# Substitutions in a minibinder against a gp53-like protein

The target is the gp53-like domain-containing protein from Megamonas funiformis.

Target sequence: MCCYRILIISLGSNIGKLESNEYGYYWKLHNGIIMQFITGKSDASGFDKIQKIKYPIPFNNKIIGISISTWANGSRPAVADVIYQEITHTLTDITVLRNQREDIFESVAPRIILIGY

Starting binder sequence: SSRQELAEEFNDAMDELIELLEEEEPDYDEVERAAQKLFNILKEMFGEDNISEAAAAMKMILKMIGEMFDLEIKMRVDEDGDLDVHIRKR

Folding the sequences together gives this model.
């Protein structure tokens, strides 16, 4: 089931420090887990658009969790109608597809949370 | 940069939360307040317009913390965008 409990037992005093660079936030936990928080590029033209998004730092072995949502700066109605979906990922980047029912020309971006090691 | 500053605020809030939990007998009211502070920083990191991402990140963080300290944690985000969290020793 979940291996997380085994990895966490020894972390009680030093969990790690969140850092950032031009690609986003990364958090290297003491147990070797890496969490990363990224906002992809905003794209107003949006129809079936593919983005390849580089992580702030590479993962070393494996990605074990990915969460993707839609974000808009100051615009809200179209966010509900645009979905970003993972096409594929590697240890260094993820490729996402912007999907929507109709021609929506809203400036939105994918927001991505990754967990791995 | 402002990203760098938010990361420093996150680290300070995370340190505070961990230090409270490392007390011999933690004050869980103080732990809950520290968790709320951490969530407010996450909201700023993700932008106030979309609380769902901050909530997703917070849920992951609290799950890790709950396993580290053997805690039972229930959380939700209320109508005002504030973290409603209850923490107790398992």
């Amino acid at each position: 089931m979940c291996c997380y409990r085994i990895l966490i037992i020894s972390l009680g005093s030093n969990i790690g420090k969140l850092e950032s660079n031009e690609y986003g936030y990364y958090w290297k936990l003491h147990n070797g887990i890496i969490m990363q928080f990224i906002t992809g590029k905003s794209d107003a033209s949006g129809f079936d658009k593919i983005q390849k998004i580089k992580y702030p730092i590479p993962f070393n072995n494996k990605i074990i969790g990915i969460s993707i949502s839609t974000w808009a700066n100051g615009s809200r109605p179209a966010v509900a109608d645009v979905i970003y979906q993972e096409i594929t990922h590697t240890l260094t980047d993820i490729t996402v597809l912007r999907n929507q029912r109709e021609d929506i020309f809203e400036s939105v971006a994918p927001r991505i949370i990754l967990i791995g090691y | 940069s402002s990203r760098q500053e938010l990361a420093e605020e996150f680290n300070d809030a995370m340190d505070e939360l961990i230090e409270l939990l490392e007390e011999e007998e933690p004050d869980y009211d103080e732990v809950e307040r520290a968790a709320q502070k951490l969530f407010n920083i996450l909201k700023e990191m993700f932008g106030e317009d979309n609380i769902s991402e901050a909530a997703a990140a917070m849920k992951m963080i609290l799950k890790m913390i709950g396993e580290m300290f053997d805690l039972e944690i229930k959380m939700r985000v209320d109508e005002d965008g504030d973290l409603d969290v209850h923490i107790r020793k398992r």

All structures here, and all judgments of whether a change strengthens, weakens or preserves binding, are computed rather than measured.

## 1. M60->Q

Introduced into this binder, M60->Q is a large setback for predicted binding. M60, in the binder's third helix, lies against target M35 and I113, and with glutamine in its place the binder cannot be placed reliably on the target. The two side chains are similar in length, so the likely cause is polarity: an amide gives up water on burial, and these nonpolar neighbours offer no hydrogen bonds in return.

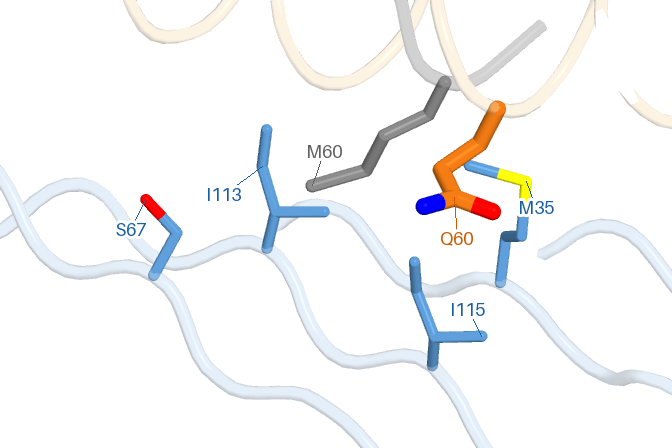
M60->Q, with the old side chain in gray, the new one in orange, and target M35, S67, I113 and I115 in blue. Throughout, dashed lines are the polar contacts of just the one model drawn; only those that persist from model to model count as bonds in the text.

## 2. I61->W

It is I61->W that is evaluated next, and the design is predicted to bind far more loosely than the running best. Binder I61, also in helix 3, touches target W27, whereas the tryptophan variant has no dependable binding mode. An indole is much larger than an isoleucine side chain and probably finds no room here.

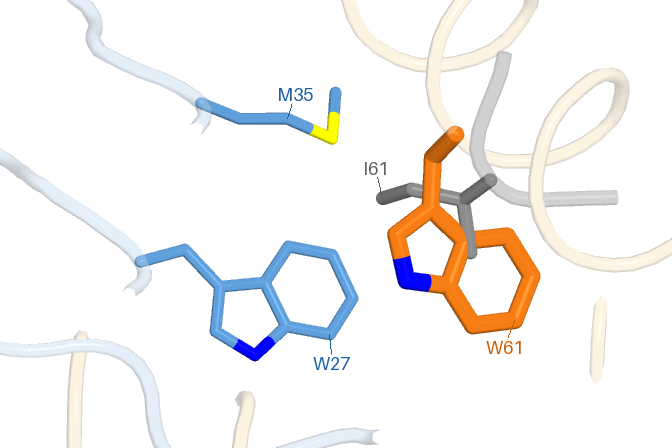
I61->W beside target W27 and M35.

## 3. F10->I/E53->D

When it comes to F10->I/E53->D, predicted binding gets worse. In helix 1, isoleucine still meets target L18 and W27, as the phenylalanine does. In helix 3, aspartate keeps the hydrogen bond to target S69, though it no longer nestles against that residue, and adds a salt bridge to target R111.

Elsewhere, binder M45 parts from target L18 and binder M64 from target W27. Removing the ring may loosen this nonpolar cluster, but the design does not separate the two substitutions.

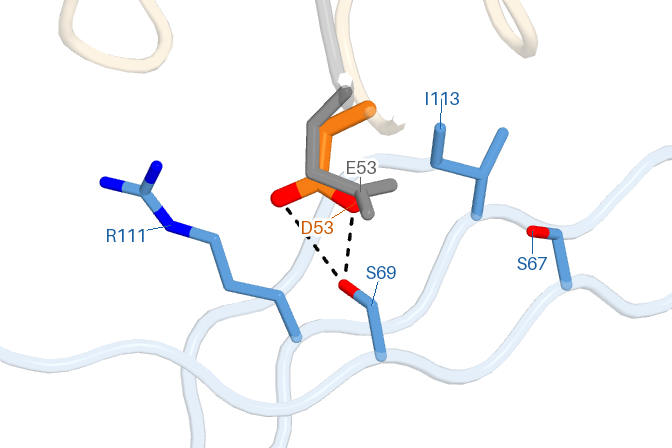
E53->D among target S67, S69, R111 and I113.

## 4. M60->I/E67->W

Introduced together into helix 3, M60->I/E67->W is a setback for modelled binding. Binder I60 retains target M35 but exchanges I113 for I115. Binder E67 only grazes target R5, and the tryptophan replacing it finds no lasting partner. A branched isoleucine may follow the surface less well than a flexible methionine, although the change at position 67 could also contribute.

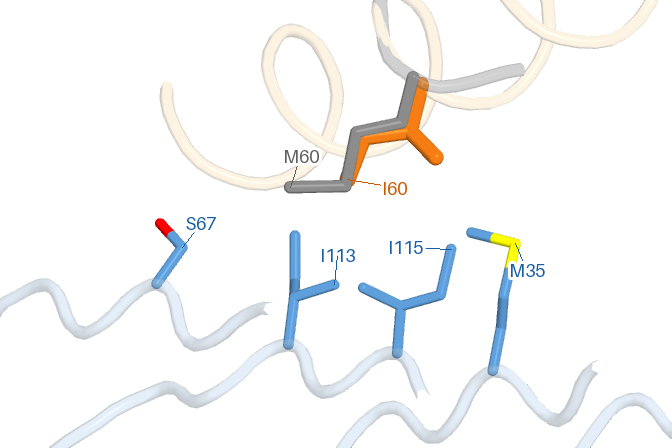
M60->I with target M35, S67, I113 and I115.

## 5. R3->V

The substitution under evaluation is R3->V, and the result is expected to be a far looser binder than the running best. R3, near the start of helix 1, lies along target S20, G24 and Y25 and hydrogen-bonds to the backbone of target N21. With valine, no convincing complex emerges. Its short side chain cannot donate a hydrogen bond and presumably cannot span this surface. The starting design remains the running best.

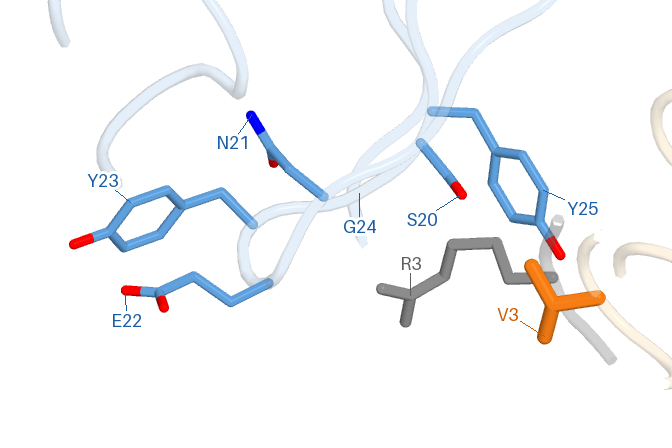
R3->V beside the target stretch from S20 to Y25.

## 6. Q4->E/M14->A

With Q4->E/M14->A, both in helix 1, computed binding to the target gets better. Binder Q4 only brushes target S20, and the glutamate makes no persistent contact. At position 14, alanine still touches target W27 despite its small size. Binder E53 gains a salt bridge to target R111 and binder M64 reaches target I33, while binder R3 loses target S20 and G24, and binder A7 loses target Y25.

Less bulk over target W27 may let the helices settle differently, but neither substitution is tested alone. Both are carried forward in the new running best.

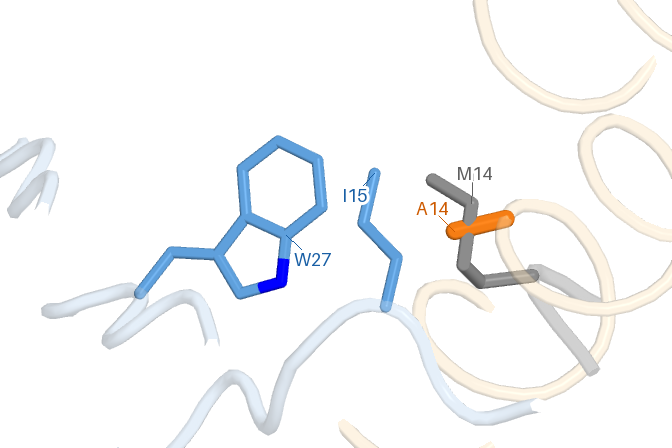
M14->A next to target I15 and W27.

## 7. D15->E

Introduced into this new running best, D15->E is a large setback for predicted binding. Binder D15, in helix 1, rests against N14 in a target loop, and the glutamate variant yields no trustworthy arrangement of the two proteins. Charge is conserved and only a methylene is added, so the contacts do not explain a loss of this size.

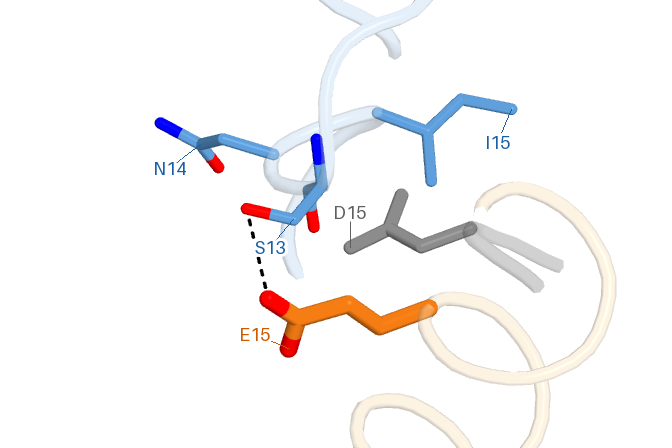
D15->E near target S13, N14 and I15.

## 8. D15->T/N50->E

It is D15->T/N50->E that is evaluated here, and the design is predicted to bind far more loosely than the running best. Beforehand, binder D15 touches target N14, and N50, in a binder loop, skims target W71, R76 and R111. Afterwards the binder's position is uncertain. Threonine removes a charge and suits helices poorly, while glutamate adds a charge to the loop; either could be responsible.

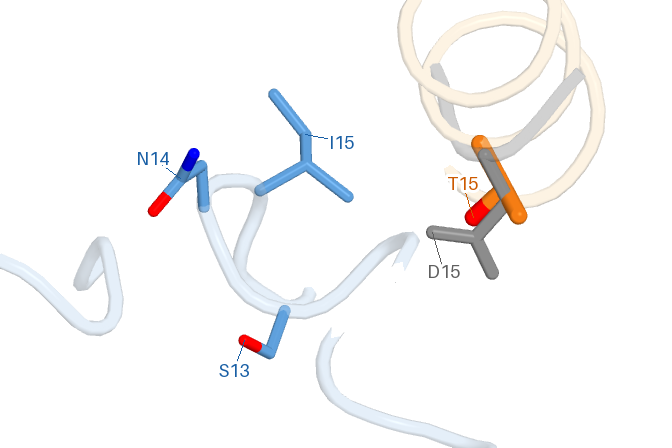
D15->T near target S13, N14 and I15.

## 9. A7->I

When it comes to A7->I, predicted binding improves. The alanine, in helix 1, reaches only target L18, whereas isoleucine extends to target E19 and Y25 as well. Farther away, binder M60 gains contact with target I66 and S67. The larger nonpolar group probably fills space that a methyl leaves open over the target's strands. This design becomes the running best.

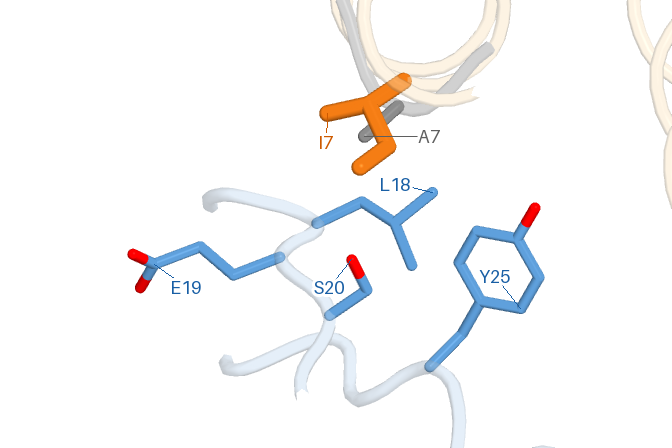
A7->I with target L18, E19, S20 and Y25.

## 10. I18->F

Introduced farther along helix 1, I18->F is an improvement for modelled binding. The isoleucine touches target I15, and phenylalanine keeps that contact while also reaching target W27. Binder A57 loses target F37 and binder M68 loses target I15, but an aromatic ring bridging a loop and a strand of the target appears to outweigh those losses. F18 joins E4, I7 and A14 in the running best.

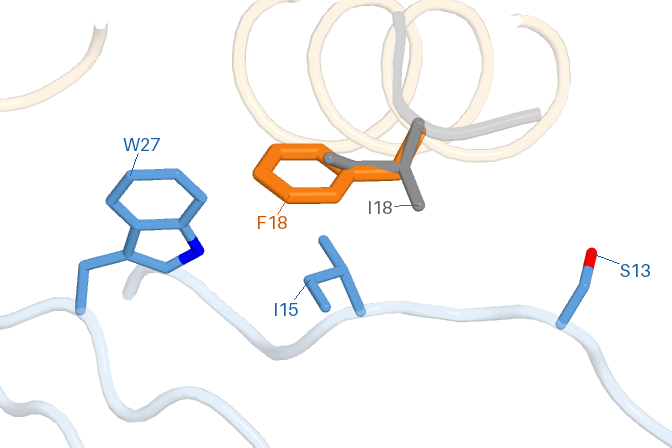
I18->F with target S13, I15 and W27.

## 11. E53->Q

Under evaluation is E53->Q, and the result is expected to bind about as tightly as the running best. Binder E53 hydrogen-bonds to target S69 and lies against both S69 and R111. Glutamine stays against target R111 and hydrogen-bonds to both residues. A neutral amide seems able to serve here, suggesting that the negative charge is dispensable. The running best keeps E53.

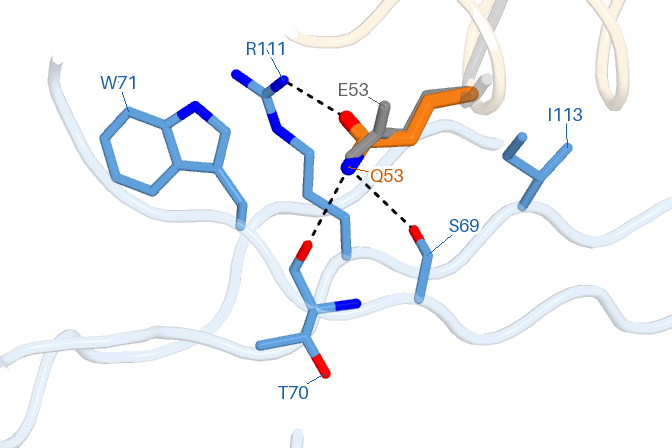
E53->Q among target S69, T70, W71, R111 and I113.

## 12. F10->V

With F10->V, predicted binding gets much worse. Valine still touches target L18 and W27, but the binder shifts on the target. Binder A14 leaves target W27, and binder D15 loses both target N14 and its hydrogen bond to the backbone of target I15. New contacts, from binder F18 to target S13 and N14 and from binder E53 to target I113, do not compensate.

Together with design 3, this suggests that the phenyl ring sets how helix 1 sits, in a way that smaller branched side chains do not. F10 is retained.

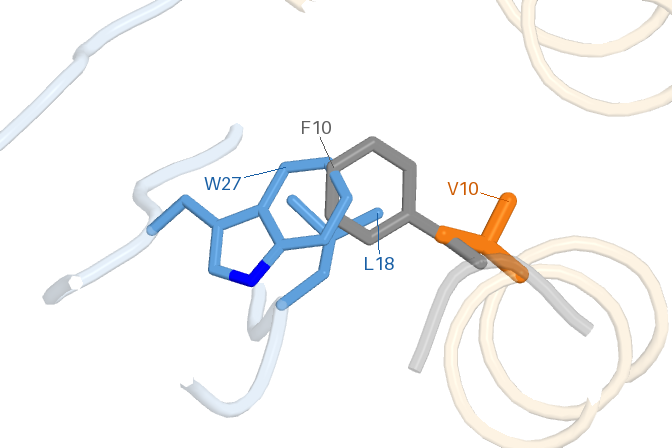
F10->V against target L18 and W27.

## 13. E22->S

Introduced into helix 1, E22->S is an essentially neutral change for computed binding. Neither glutamate nor serine makes sustained contact with the target, which probably explains why the loss of charge and length matters so little. The substitution is not carried forward.

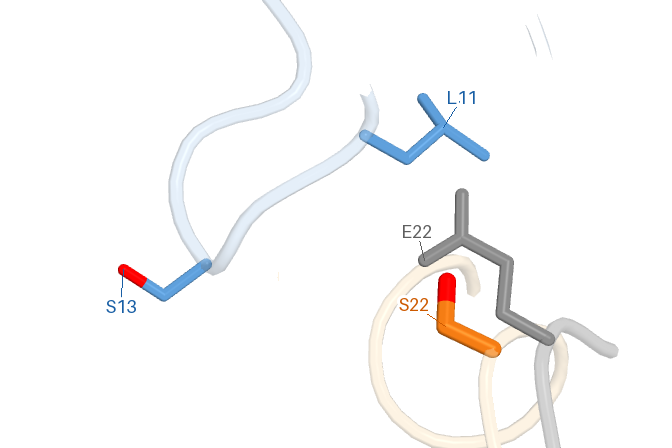
E22->S with target L11 and S13.

## 14. D15->E

It is D15->E that is evaluated again, now in a binder carrying I7 and F18, and the design is predicted to bind about as tightly as the running best. Aspartate touches target N14 and hydrogen-bonds to the backbone of target I15. Glutamate trades these for a salt bridge to target K17, apparently an even exchange, and D15 stays.

The same substitution is very costly in design 7. Perhaps the added nonpolar contacts now steady helix 1 enough for this side chain to change partners.

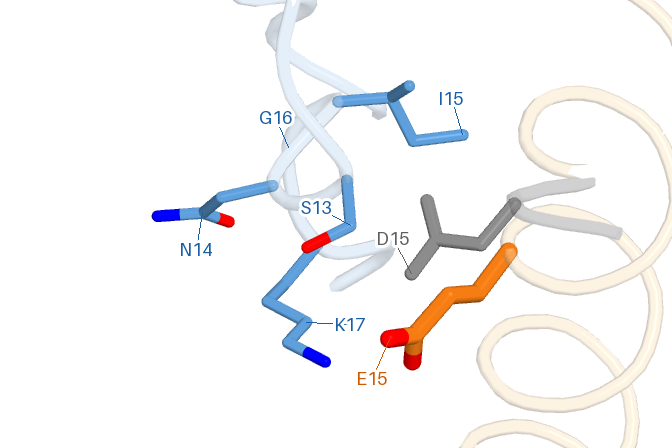
D15->E beside the target stretch from S13 to K17.

## 15. L42->F/A57->V

When it comes to L42->F/A57->V, modelled binding gets much worse. Binder L42, in helix 2, has no stable target contact, while phenylalanine reaches target F37. Binder A57, in helix 3, lightly touches target M35, F37 and I113, while valine sits firmly against the last two.

Meanwhile, binder M45, F46 and M60 lose target L18, I113 and I66, respectively. Added bulk near target F37 may prop the surfaces apart. The pair is not kept.

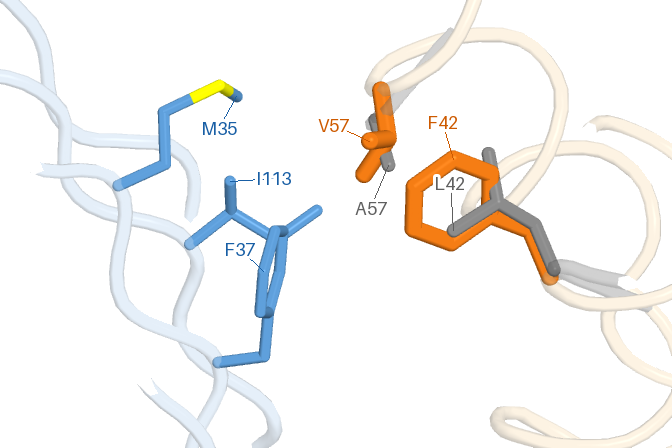
L42->F/A57->V with target M35, F37 and I113.

## 16. A14->D

Introduced into the running best, A14->D is a large setback for predicted binding. Aspartate still contacts target W27, but its binder neighbour D15 loses target N14 and the hydrogen bond to the I15 backbone, and binder M60 loses target I66. A carboxylate is probably costly to bury against the indole, where nonpolar methionine and alanine are both accommodated. A14 stays.

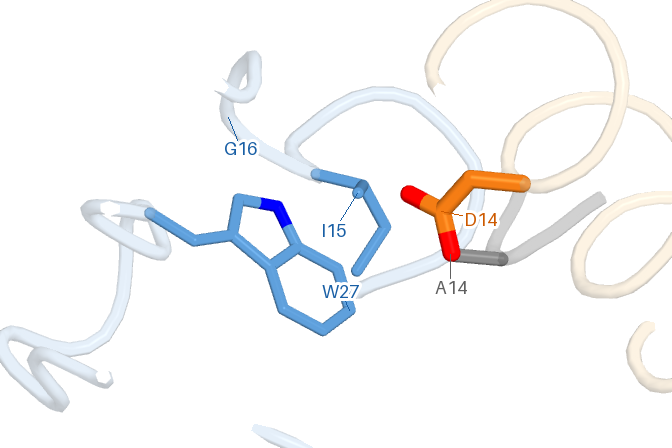
A14->D next to target I15, G16 and W27.

## 17. L42->F

It is L42->F alone that is evaluated, and the design is expected to bind about as tightly as the running best. Unlike leucine, the ring reaches target F37, but binder M45 loses target L18 and binder M64 loses target W27, which may cancel the gain. The loss in design 15 therefore points to A57->V, either by itself or through crowding with binder F42. The running best is unchanged.

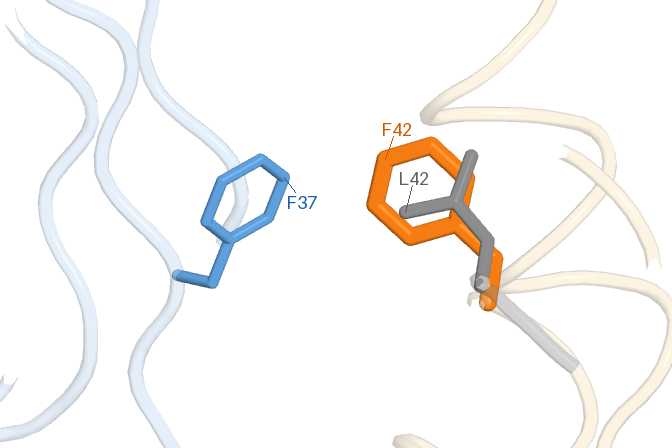
L42->F beside target F37.

## The best design

The best overall is design 10, which carries Q4->E/A7->I/M14->A/I18->F. It is predicted to bind far better than the starting design, and its interface is modelled with confidence.

Final binder sequence: SSREELIEEFNDAADELFELLEEEEPDYDEVERAAQKLFNILKEMFGEDNISEAAAAMKMILKMIGEMFDLEIKMRVDEDGDLDVHIRKR

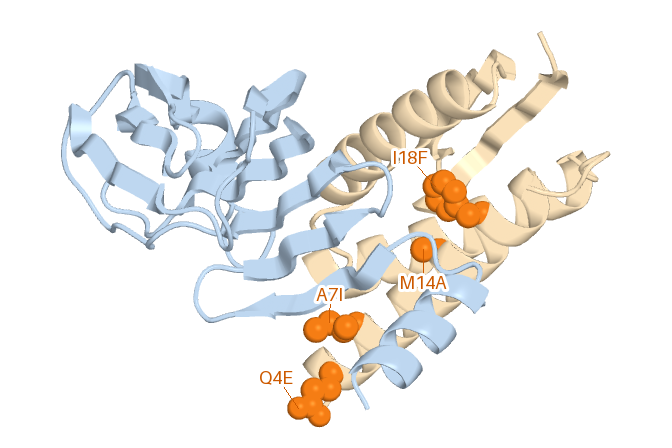
The whole final complex, with the target in pale blue, the binder in pale orange, and side chains that differ from the start as orange spheres.

## What this target wants from a binder

The predictions favor a nonpolar face on helix 1 that fits over target I15, L18, Y25 and W27: isoleucine at binder position 7, phenylalanine at 10 and 18, and an uncharged residue at 14. The best design has alanine there, although its benefit is seen only alongside Q4->E. From helix 3, they favor a flexible methionine at 60, against target M35, I113 and I115, and the moderate size of isoleucine at 61. Binder N11, M45, F46 and M64 also line the interface but are never varied.

Among the polar positions, the predictions favor keeping the long arginine at 3. Position 53 accepts glutamate or glutamine, each hydrogen-bonding to target S69. Aspartate is the safer choice at 15, where tolerance of glutamate depends on the rest of the binder.

The changes to avoid, by these predictions, are a polar amide at 60, a negative charge at 14, small branched residues at 3 or 10, and extra bulk at 61 and probably 57. A larger side chain appears to help only where it fills open space without costing too much of the packing around it.